Engineer: The target is a TPR_REGION domain-containing protein from Ascarididae, possibly just one domain of it: MFLVLERKLTKAIREKNDRLTSDLYVELGEEYRRVGDIKRALDRYSNGVQFAEHIDAHENAAFAHRAIAEISVDPG

The starting design is an 80-residue minibinder: PSAIERLTDQLEAMYDAMEQLEEEERAAQGSGSSPSLSAELAALIRSLSASLDENDAALSRLTRATAEEEEEERRRRRSQ

Here is the predicted structure of the unmutated complex.
């Protein structure tokens, strides 16, 4: 099911839609976390932080940083 | 073609292949096909999913390259 979101992310990057790209990293991180795929959740949040900081999307960066910290304290 | 275009094309091609295999598996189940064919398709989809770790690395490279281009674009605007 996450193929739809992953494809949307790749398309948003190709179209240089920075806001959508940042939102999709966070959304994918949340979806992987919800199903228990912690490795991919961390990867998507980390990529999301890196991208959001470069485009000054501070709310998404803060959300992803918090999510990473929560997982790091209780990896599960 | 730029690194961003290559990585994006690679990811899209893999997602296309995975979607196609999932659709073929669903169609095979709906037609009442043999269990061995459905099992082969499921195993192939699982193998592509196991390759996702390699694509995670490609996505991280794509993210970095894209962010660096956006930072350069902003820097150019600030110099005006």
């Amino acid at each position: 099911m996450f193929l739809v979101l992953e494809r949307k992310l790749t398309k948003a990057i190709r179209e240089k839609n920075d806001r959508l790209t940042s939102d999709l990293y966070v959304e994918l991180g949340e979806e992987y976390r919800r199903v228990g795929d912690i490795k991919r959740a961390l990867d998507r949040y980390s990529n999301g932080v890196q991208f959001a900081e470069h485009i000054d999307a501070h709310e998404n960066a803060a959300f992803a940083h918090r999510a990473i910290a929560e997982i790091s304290v209780d990896p599960g | 073609p730029s690194a961003i275009e290559r990585l994006t094309d690679q990811l899209e091609a893999m997602y296309d292949a995975m979607e196609q295999l999932e659709e073929e598996e669903r169609a095979a189940q709906g037609s009442g096909s043999s269990p061995s064919l459905s099992a082969e398709l499921a195993a192939l989809i699982r193998s592509l999913s196991a390759s996702l770790d390699e694509n995670d690395a490609a996505l991280s490279r794509l993210t970095r390259a894209t962010a660096e281009e956006e930072e350069e674009e902003r820097r150019r605007r600030r110099s005006q």

How does it sit?

Analyst: Two helices meet the target. On the first, binder Asp9 and Glu12 form salt bridges with target Arg14, while Asp16 and Glu19 pair with target Arg7. On the second, binder Asp53 and Asp56 meet target Arg40, Asp56 also reaches target Arg44, and later turns lie against target Ile13, Tyr25, Asn47, Phe51 and His54. All structures and outcomes here are computed predictions, untested by experiment.

Engineer: Binder Glu19 pairs with target Arg7. What does shortening it with E19D do?

Analyst: The mutant scores about level with the start, which remains the working design. Asp19 keeps the salt bridge, so either acid seems able to reach.

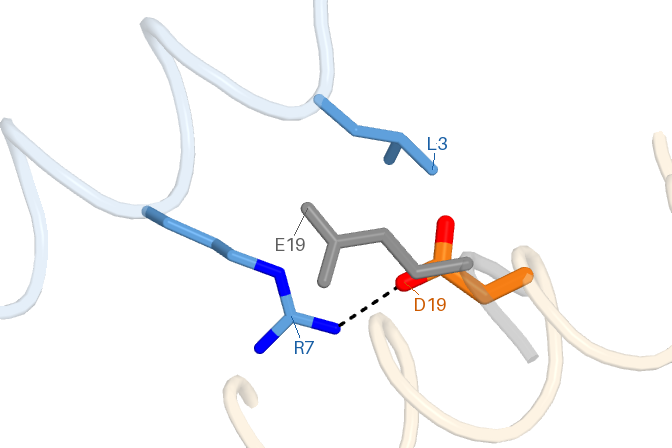
E19D beside target Leu3 and Arg7, with the old side chain gray, the new one orange and target residues blue. These views use one predicted model apiece and draw its polar contacts as dashes; the text goes by what most predictions agree on, which may be fewer bonds.

Engineer: What about D16E with D53G? These aspartates pair with target Arg7 and Arg40, respectively.

Analyst: That scores below the working design, and no reliable pose emerges. Glycine removes a charge and tends to loosen helices, which may matter, but the two mutations cannot be separated.

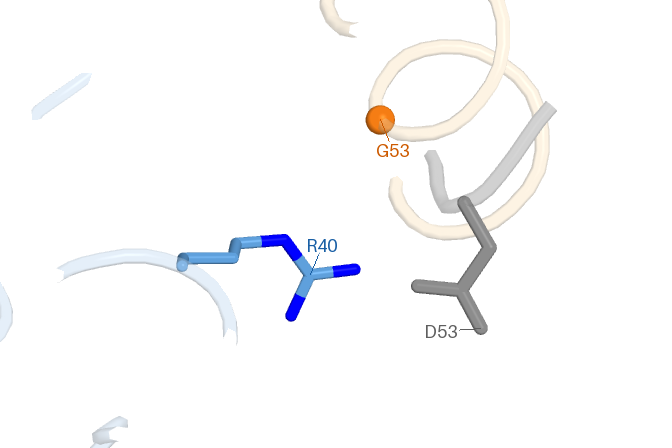
D53G near target Arg40, with the mutant laid onto the earlier pose.

Engineer: Binder Leu11 rests against target Thr10. How does L11Q fare?

Analyst: It scores far above the start and becomes the working design. Gln11 still touches target Thr10, while binder Glu12 switches from target Arg14 to Arg7 and binder Thr8 reaches target Ile13. An amide may suit the threonine's hydroxyl better than leucine does, though no hydrogen bond between them appears.

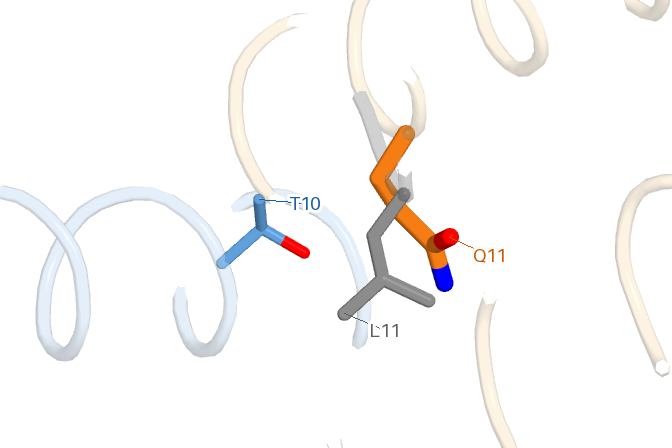
L11Q beside target Thr10.

Engineer: Binder Glu5 now holds target Arg14 through a salt bridge and a backbone hydrogen bond, and Tyr15 lies across target Leu3, Glu6 and Arg7. What happens with E5R and Y15H?

Analyst: The pair scores far below the working design and cannot be placed with confidence. Arg5 would plausibly repel target Arg14, although the histidine could also contribute.

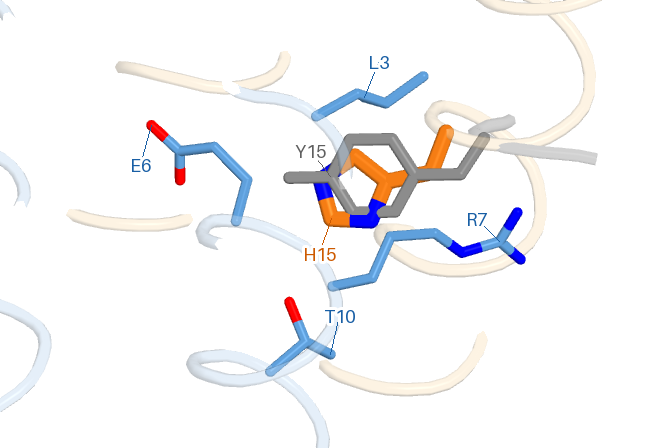
Y15H among target Leu3, Glu6, Arg7 and Thr10.

Engineer: And E5D with A67D? That shortens the acid at target Arg14 and replaces an alanine touching target Gln50 and Phe51.

Analyst: This mutant scores below the working design. The pose shifts, leaving Asp5 only grazing target Arg14, while Asp67 meets target His54 and sits near target Asp18. Lost reach and repulsion between acids are both plausible costs.

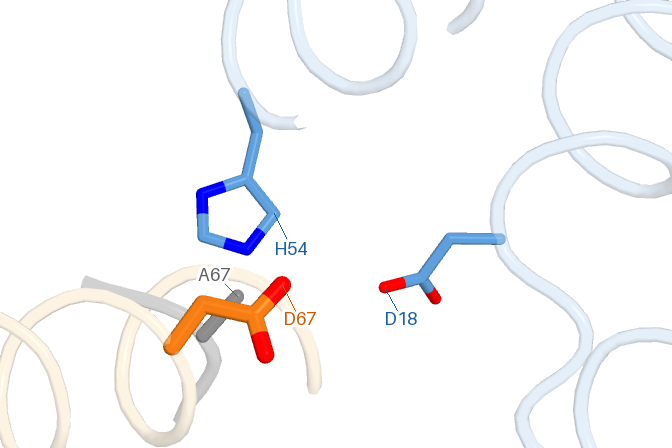
A67D near target Asp18 and His54, with the old binder laid onto the new pose.

Engineer: How about E5K and R64E? Glu5 pairs with target Arg14, and binder Arg64 bridges to target Asp43, hydrogen-bonds to Asn47 and touches Gln50.

Analyst: Together they score far below the working design. In a shifted pose, Lys5 puts a positive charge beside target Arg14, and Glu64 retains only target Gln50. Each reversal removes a salt bridge, so either could be responsible.

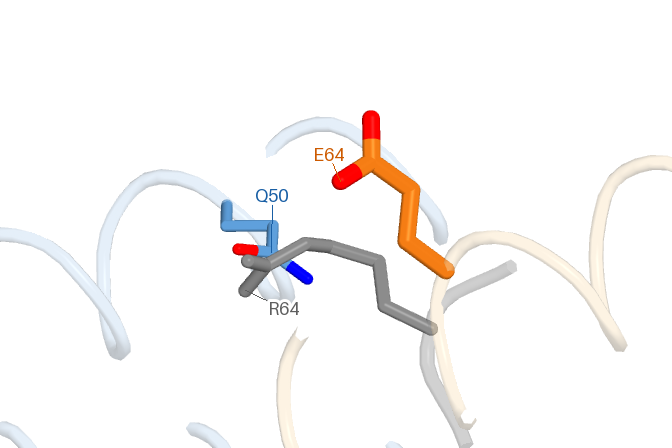
R64E beside target Gln50, with the old binder superimposed on the new pose.

Engineer: Take E5A, Y15D and E70D. Glu5 meets target Arg14, Tyr15 covers target Leu3, Glu6 and Arg7, and Glu70 hydrogen-bonds to target His54 near Asp18.

Analyst: The result scores far below the working design, with no dependable pose. Alanine cannot make a salt bridge, and Asp15 would bring an acid toward target Glu6, but these are only possible reasons.

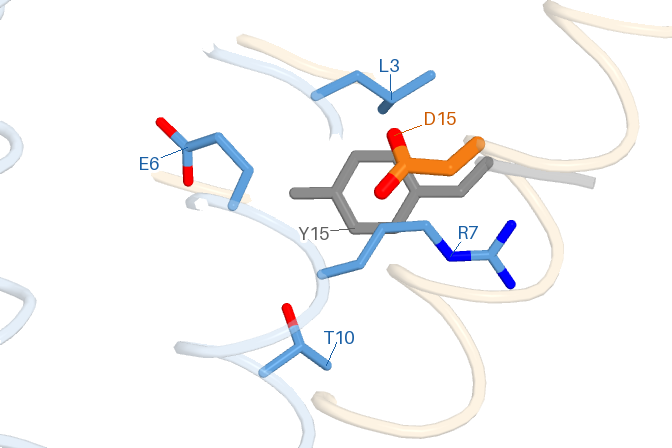
Y15D laid onto the earlier pose, with target Leu3, Glu6, Arg7 and Thr10.

Engineer: What of S2P, Q11L and Y15F? Binder Ser2 is in a loop without steady target contact, Gln11 touches target Thr10, and Tyr15 spans target Leu3, Glu6 and Arg7.

Analyst: They score far below the working design, and the placement is uncertain. Undoing the helpful L11Q is a likely contributor, so this says little about phenylalanine or proline alone.

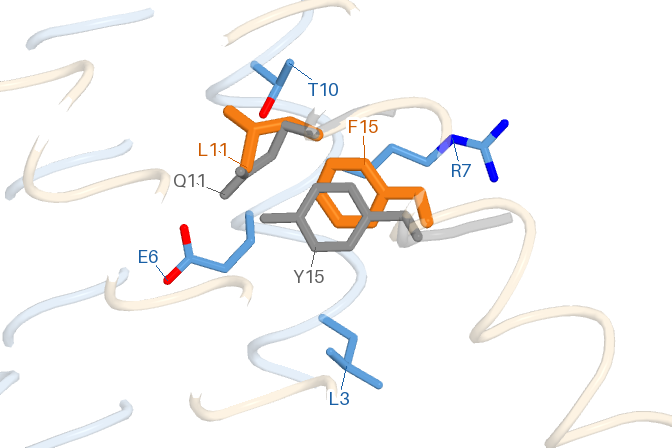
Y15F and Q11L with target Leu3, Glu6, Arg7 and Thr10.

Engineer: Binder Glu19 touches target Leu3 and pairs with Arg7, while binder Arg64 engages target Asp43, Asn47 and Gln50. What do E19N and R64K give?

Analyst: A mutant that scores far below the working design and has no trustworthy pose. Asparagine gives up the charge that both acids offered at position 19, and lysine may not reproduce arginine's hydrogen bonding. Neither effect is isolated.

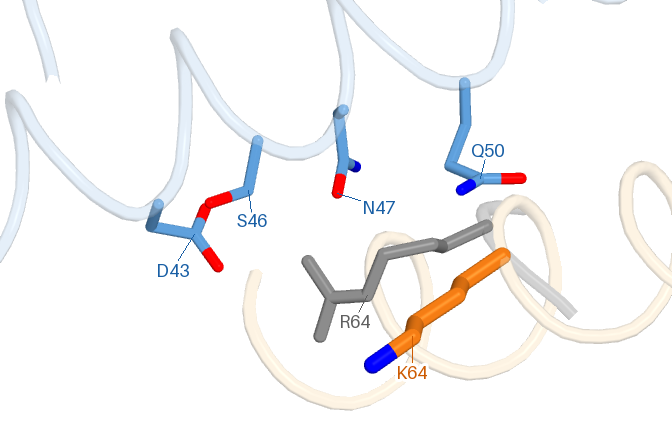
R64K laid onto the earlier pose, near target Asp43, Ser46, Asn47 and Gln50.

Engineer: Consider E5D, E12A and E19F. Glu5 pairs with target Arg14, while Glu12 and Glu19 share target Arg7 and touch its neighbours Thr10 and Leu3, respectively.

Analyst: That combination scores far below the working design. No clear pose is predicted, but removing two acidic partners of target Arg7 is a reasonable suspect.

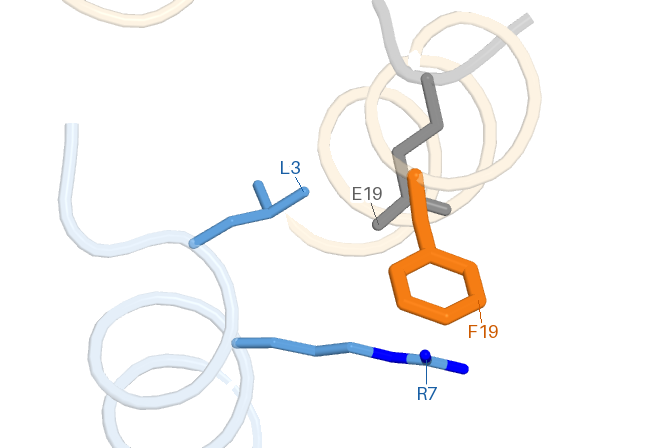
E19F beside target Leu3 and Arg7.

Engineer: What does Y15H do alone, replacing the ring that covers target Leu3, Glu6 and Arg7?

Analyst: By itself it scores far below the working design. His15 keeps target Glu6 and Arg7, adding a backbone hydrogen bond to the latter, but loses Leu3. The binder shifts, and its Asp56 loses the salt bridge to target Arg44. In this sequence, the smaller ring may hold the pose less well.

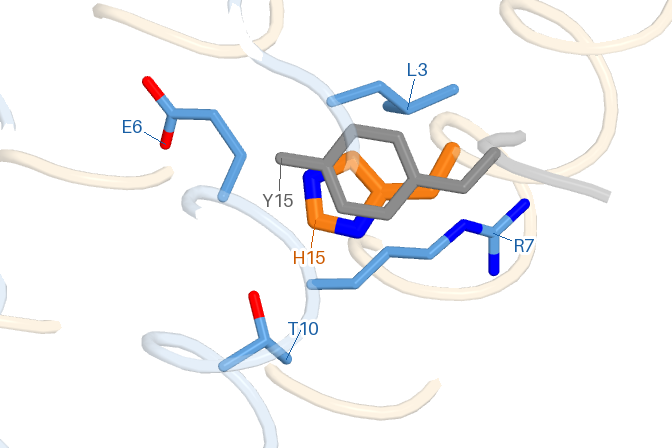
Y15H against target Leu3, Glu6, Arg7 and Thr10.

Engineer: On the second helix, Arg64 contacts target Asp43, Asn47 and Gln50, and Glu68 touches target Gln50. How do R64V and E68I compare?

Analyst: This mutant scores above the working design and takes its place. Val64 nestles against target Gln50 and Phe51, Ile68 meets target His54, and binder Ser60 gains a hydrogen bond to target Tyr25. Nonpolar contact with those rings seems to outweigh the lost salt bridge, though the credit belongs to the pair.

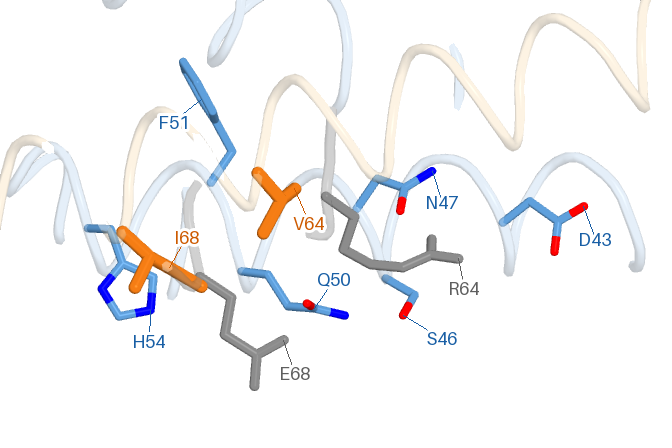
R64V and E68I with target Asp43, Asn47, Gln50, Phe51 and His54.

Engineer: Binder Ala50 has no lasting contact with the target. What about A50N?

Analyst: It scores about even, so the working design stays. Asn50 finds no steady partner either, which probably explains the indifference.

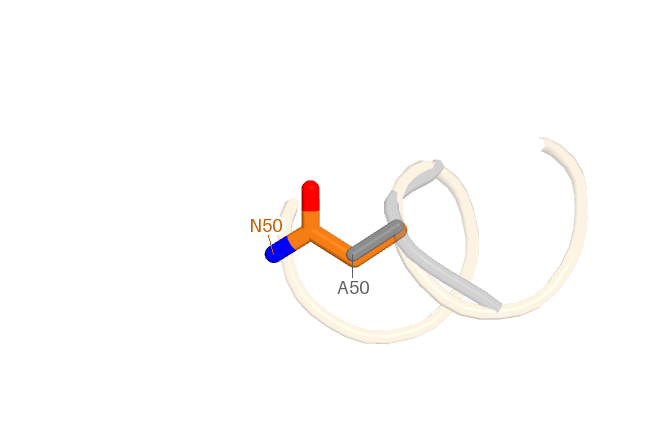
A50N, with no target residue close enough to draw.

Engineer: Now take Y15H, I68L and S79N. Tyr15 covers target Leu3, Glu6 and Arg7 and here hydrogen-bonds to Thr10. Binder Ile68 touches target His54, and Ser79 has no steady partner.

Analyst: The trio scores above the working design, and all three mutations are carried forward. His15 makes its backbone hydrogen bond to target Arg7 and this time keeps Leu3 as well as Glu6. Leu68 stays on target His54, and Asn79 remains unengaged. Histidine's effect apparently depends on the surrounding sequence, but the contacts do not reveal which mutation brings the gain.

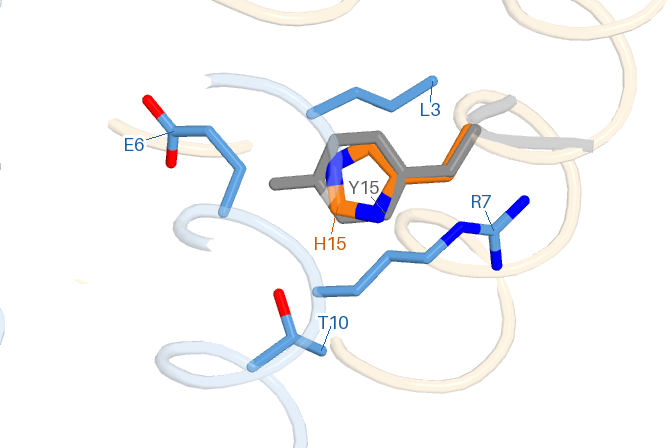
Y15H alongside target Leu3, Glu6, Arg7 and Thr10.

Engineer: Neither Arg46 nor Ala57 of the binder consistently touches the target. What follows from R46E and A57Q?

Analyst: They score far below the working design. Glu46 makes no steady contact, Gln57 just brushes target Asp43 and Asn47, and binder Glu5 and Ala67 lose their packing against target Arg14 and Phe51. These small changes do not readily explain so large a drop.

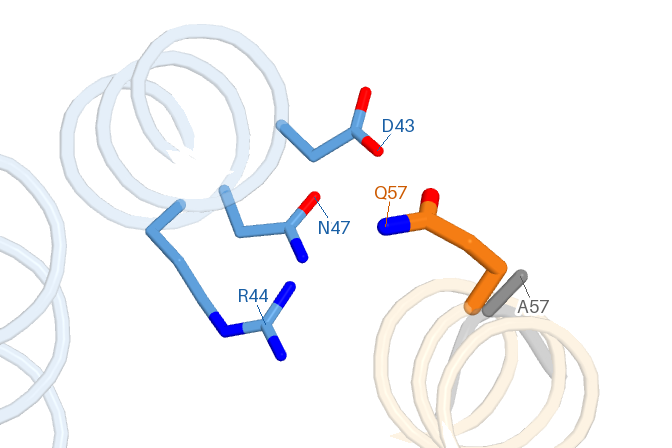
A57Q near target Asp43, Arg44 and Asn47.

Engineer: Binder Asp56 pairs with target Arg44 close to Glu6, and binder Leu59 leans on target Ile13. What about D56E with L59A?

Analyst: Against the working design, it scores far below. Glu56 keeps the same charged neighbours, whereas Ala59 hardly reaches target Ile13, which binder Thr63 also loses. Reduced hydrophobic packing is the likelier cause, though the longer acid may share the blame.

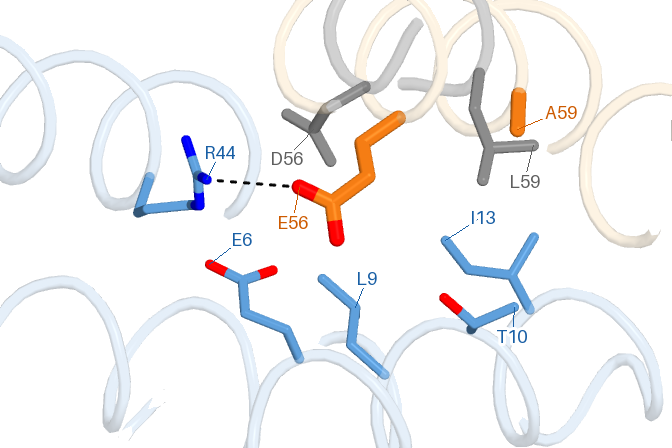
D56E and L59A with target Glu6, Leu9, Thr10, Ile13 and Arg44.

Engineer: Binder Leu52 has no steady target contact in the working design. How does L52N do?

Analyst: This single mutation scores far below it. Asn52 touches target Met1, while binder Ser60 loses its hydrogen bond to target Tyr25 and Thr63 leaves target Ile13. Leucine may support the binder's own fold, a job that polar asparagine, a poorer helix former, would do less well.

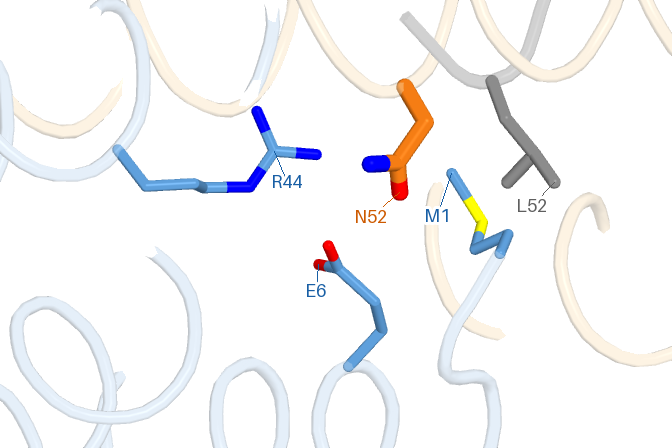
L52N near target Met1, Glu6 and Arg44.

Engineer: Binder Ser60 hydrogen-bonds to target Tyr25 and Asn47. What does S60A do?

Analyst: It scores far below the working design. Ala60 still rests on target Asn47, but both hydrogen bonds are gone, suggesting that the hydroxyl helps seat the second helix.

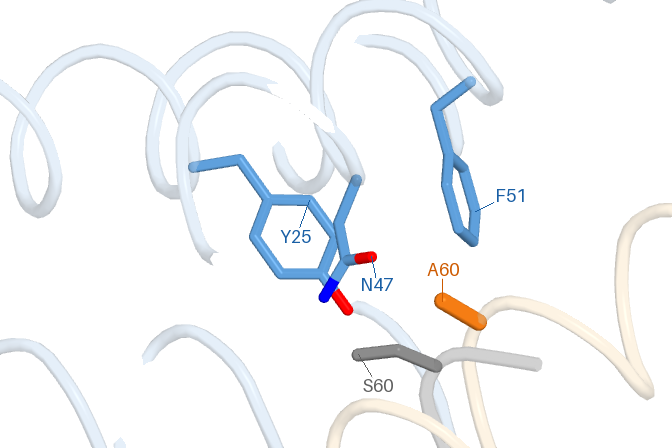
S60A beside target Tyr25, Asn47 and Phe51.

Engineer: Which design comes out best overall?

Analyst: The one carrying L11Q, Y15H, R64V, E68L and S79N, which scores far above the start and has a confidently predicted interface: PSAIERLTDQQEAMHDAMEQLEEEERAAQGSGSSPSLSAELAALIRSLSASLDENDAALSRLTVATALEEEEERRRRRNQ

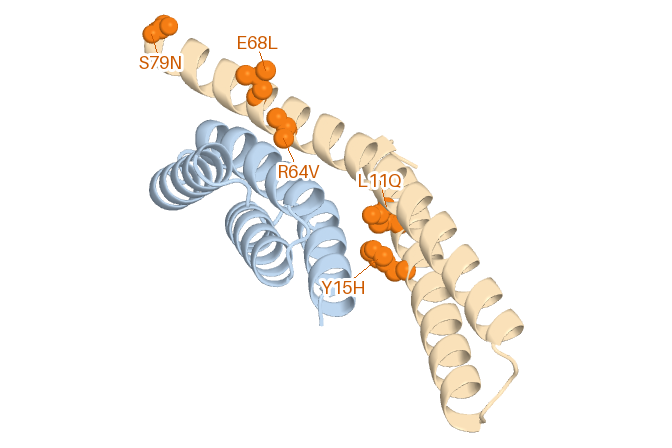
The final complex, with the target pale blue, the binder pale orange and side chains that differ from the start as orange spheres.

Engineer: So what does this target want from a binder?

Analyst: The predictions favor an acidic first helix, with Glu5 and Asp9 facing target Arg14, and Glu12, Asp16 and Glu19 around target Arg7. Aspartate also serves at 19 in the starting design. Glutamine at 11, beside target Thr10, is the clearest single gain. Position 15 appears to need a ring spanning target Leu3, Glu6 and Arg7, with histidine succeeding only in the later sequence.

On the second helix, they favor acids at 53 and 56 for target Arg40 and Arg44, leucine at 59 against target Ile13, and serine at 60 for target Tyr25 and Asn47. Nonpolar side chains at 64 and 68, taken together, suit target Phe51 and His54. They argue against removing the Ser60 hydroxyl or replacing Leu52 with asparagine, even though that leucine lacks steady target contact. Less certainly, because those mutations came in groups, avoid positive charge at 5, an acid at 67, a smaller residue at 59 and the loss of acids around target Arg7.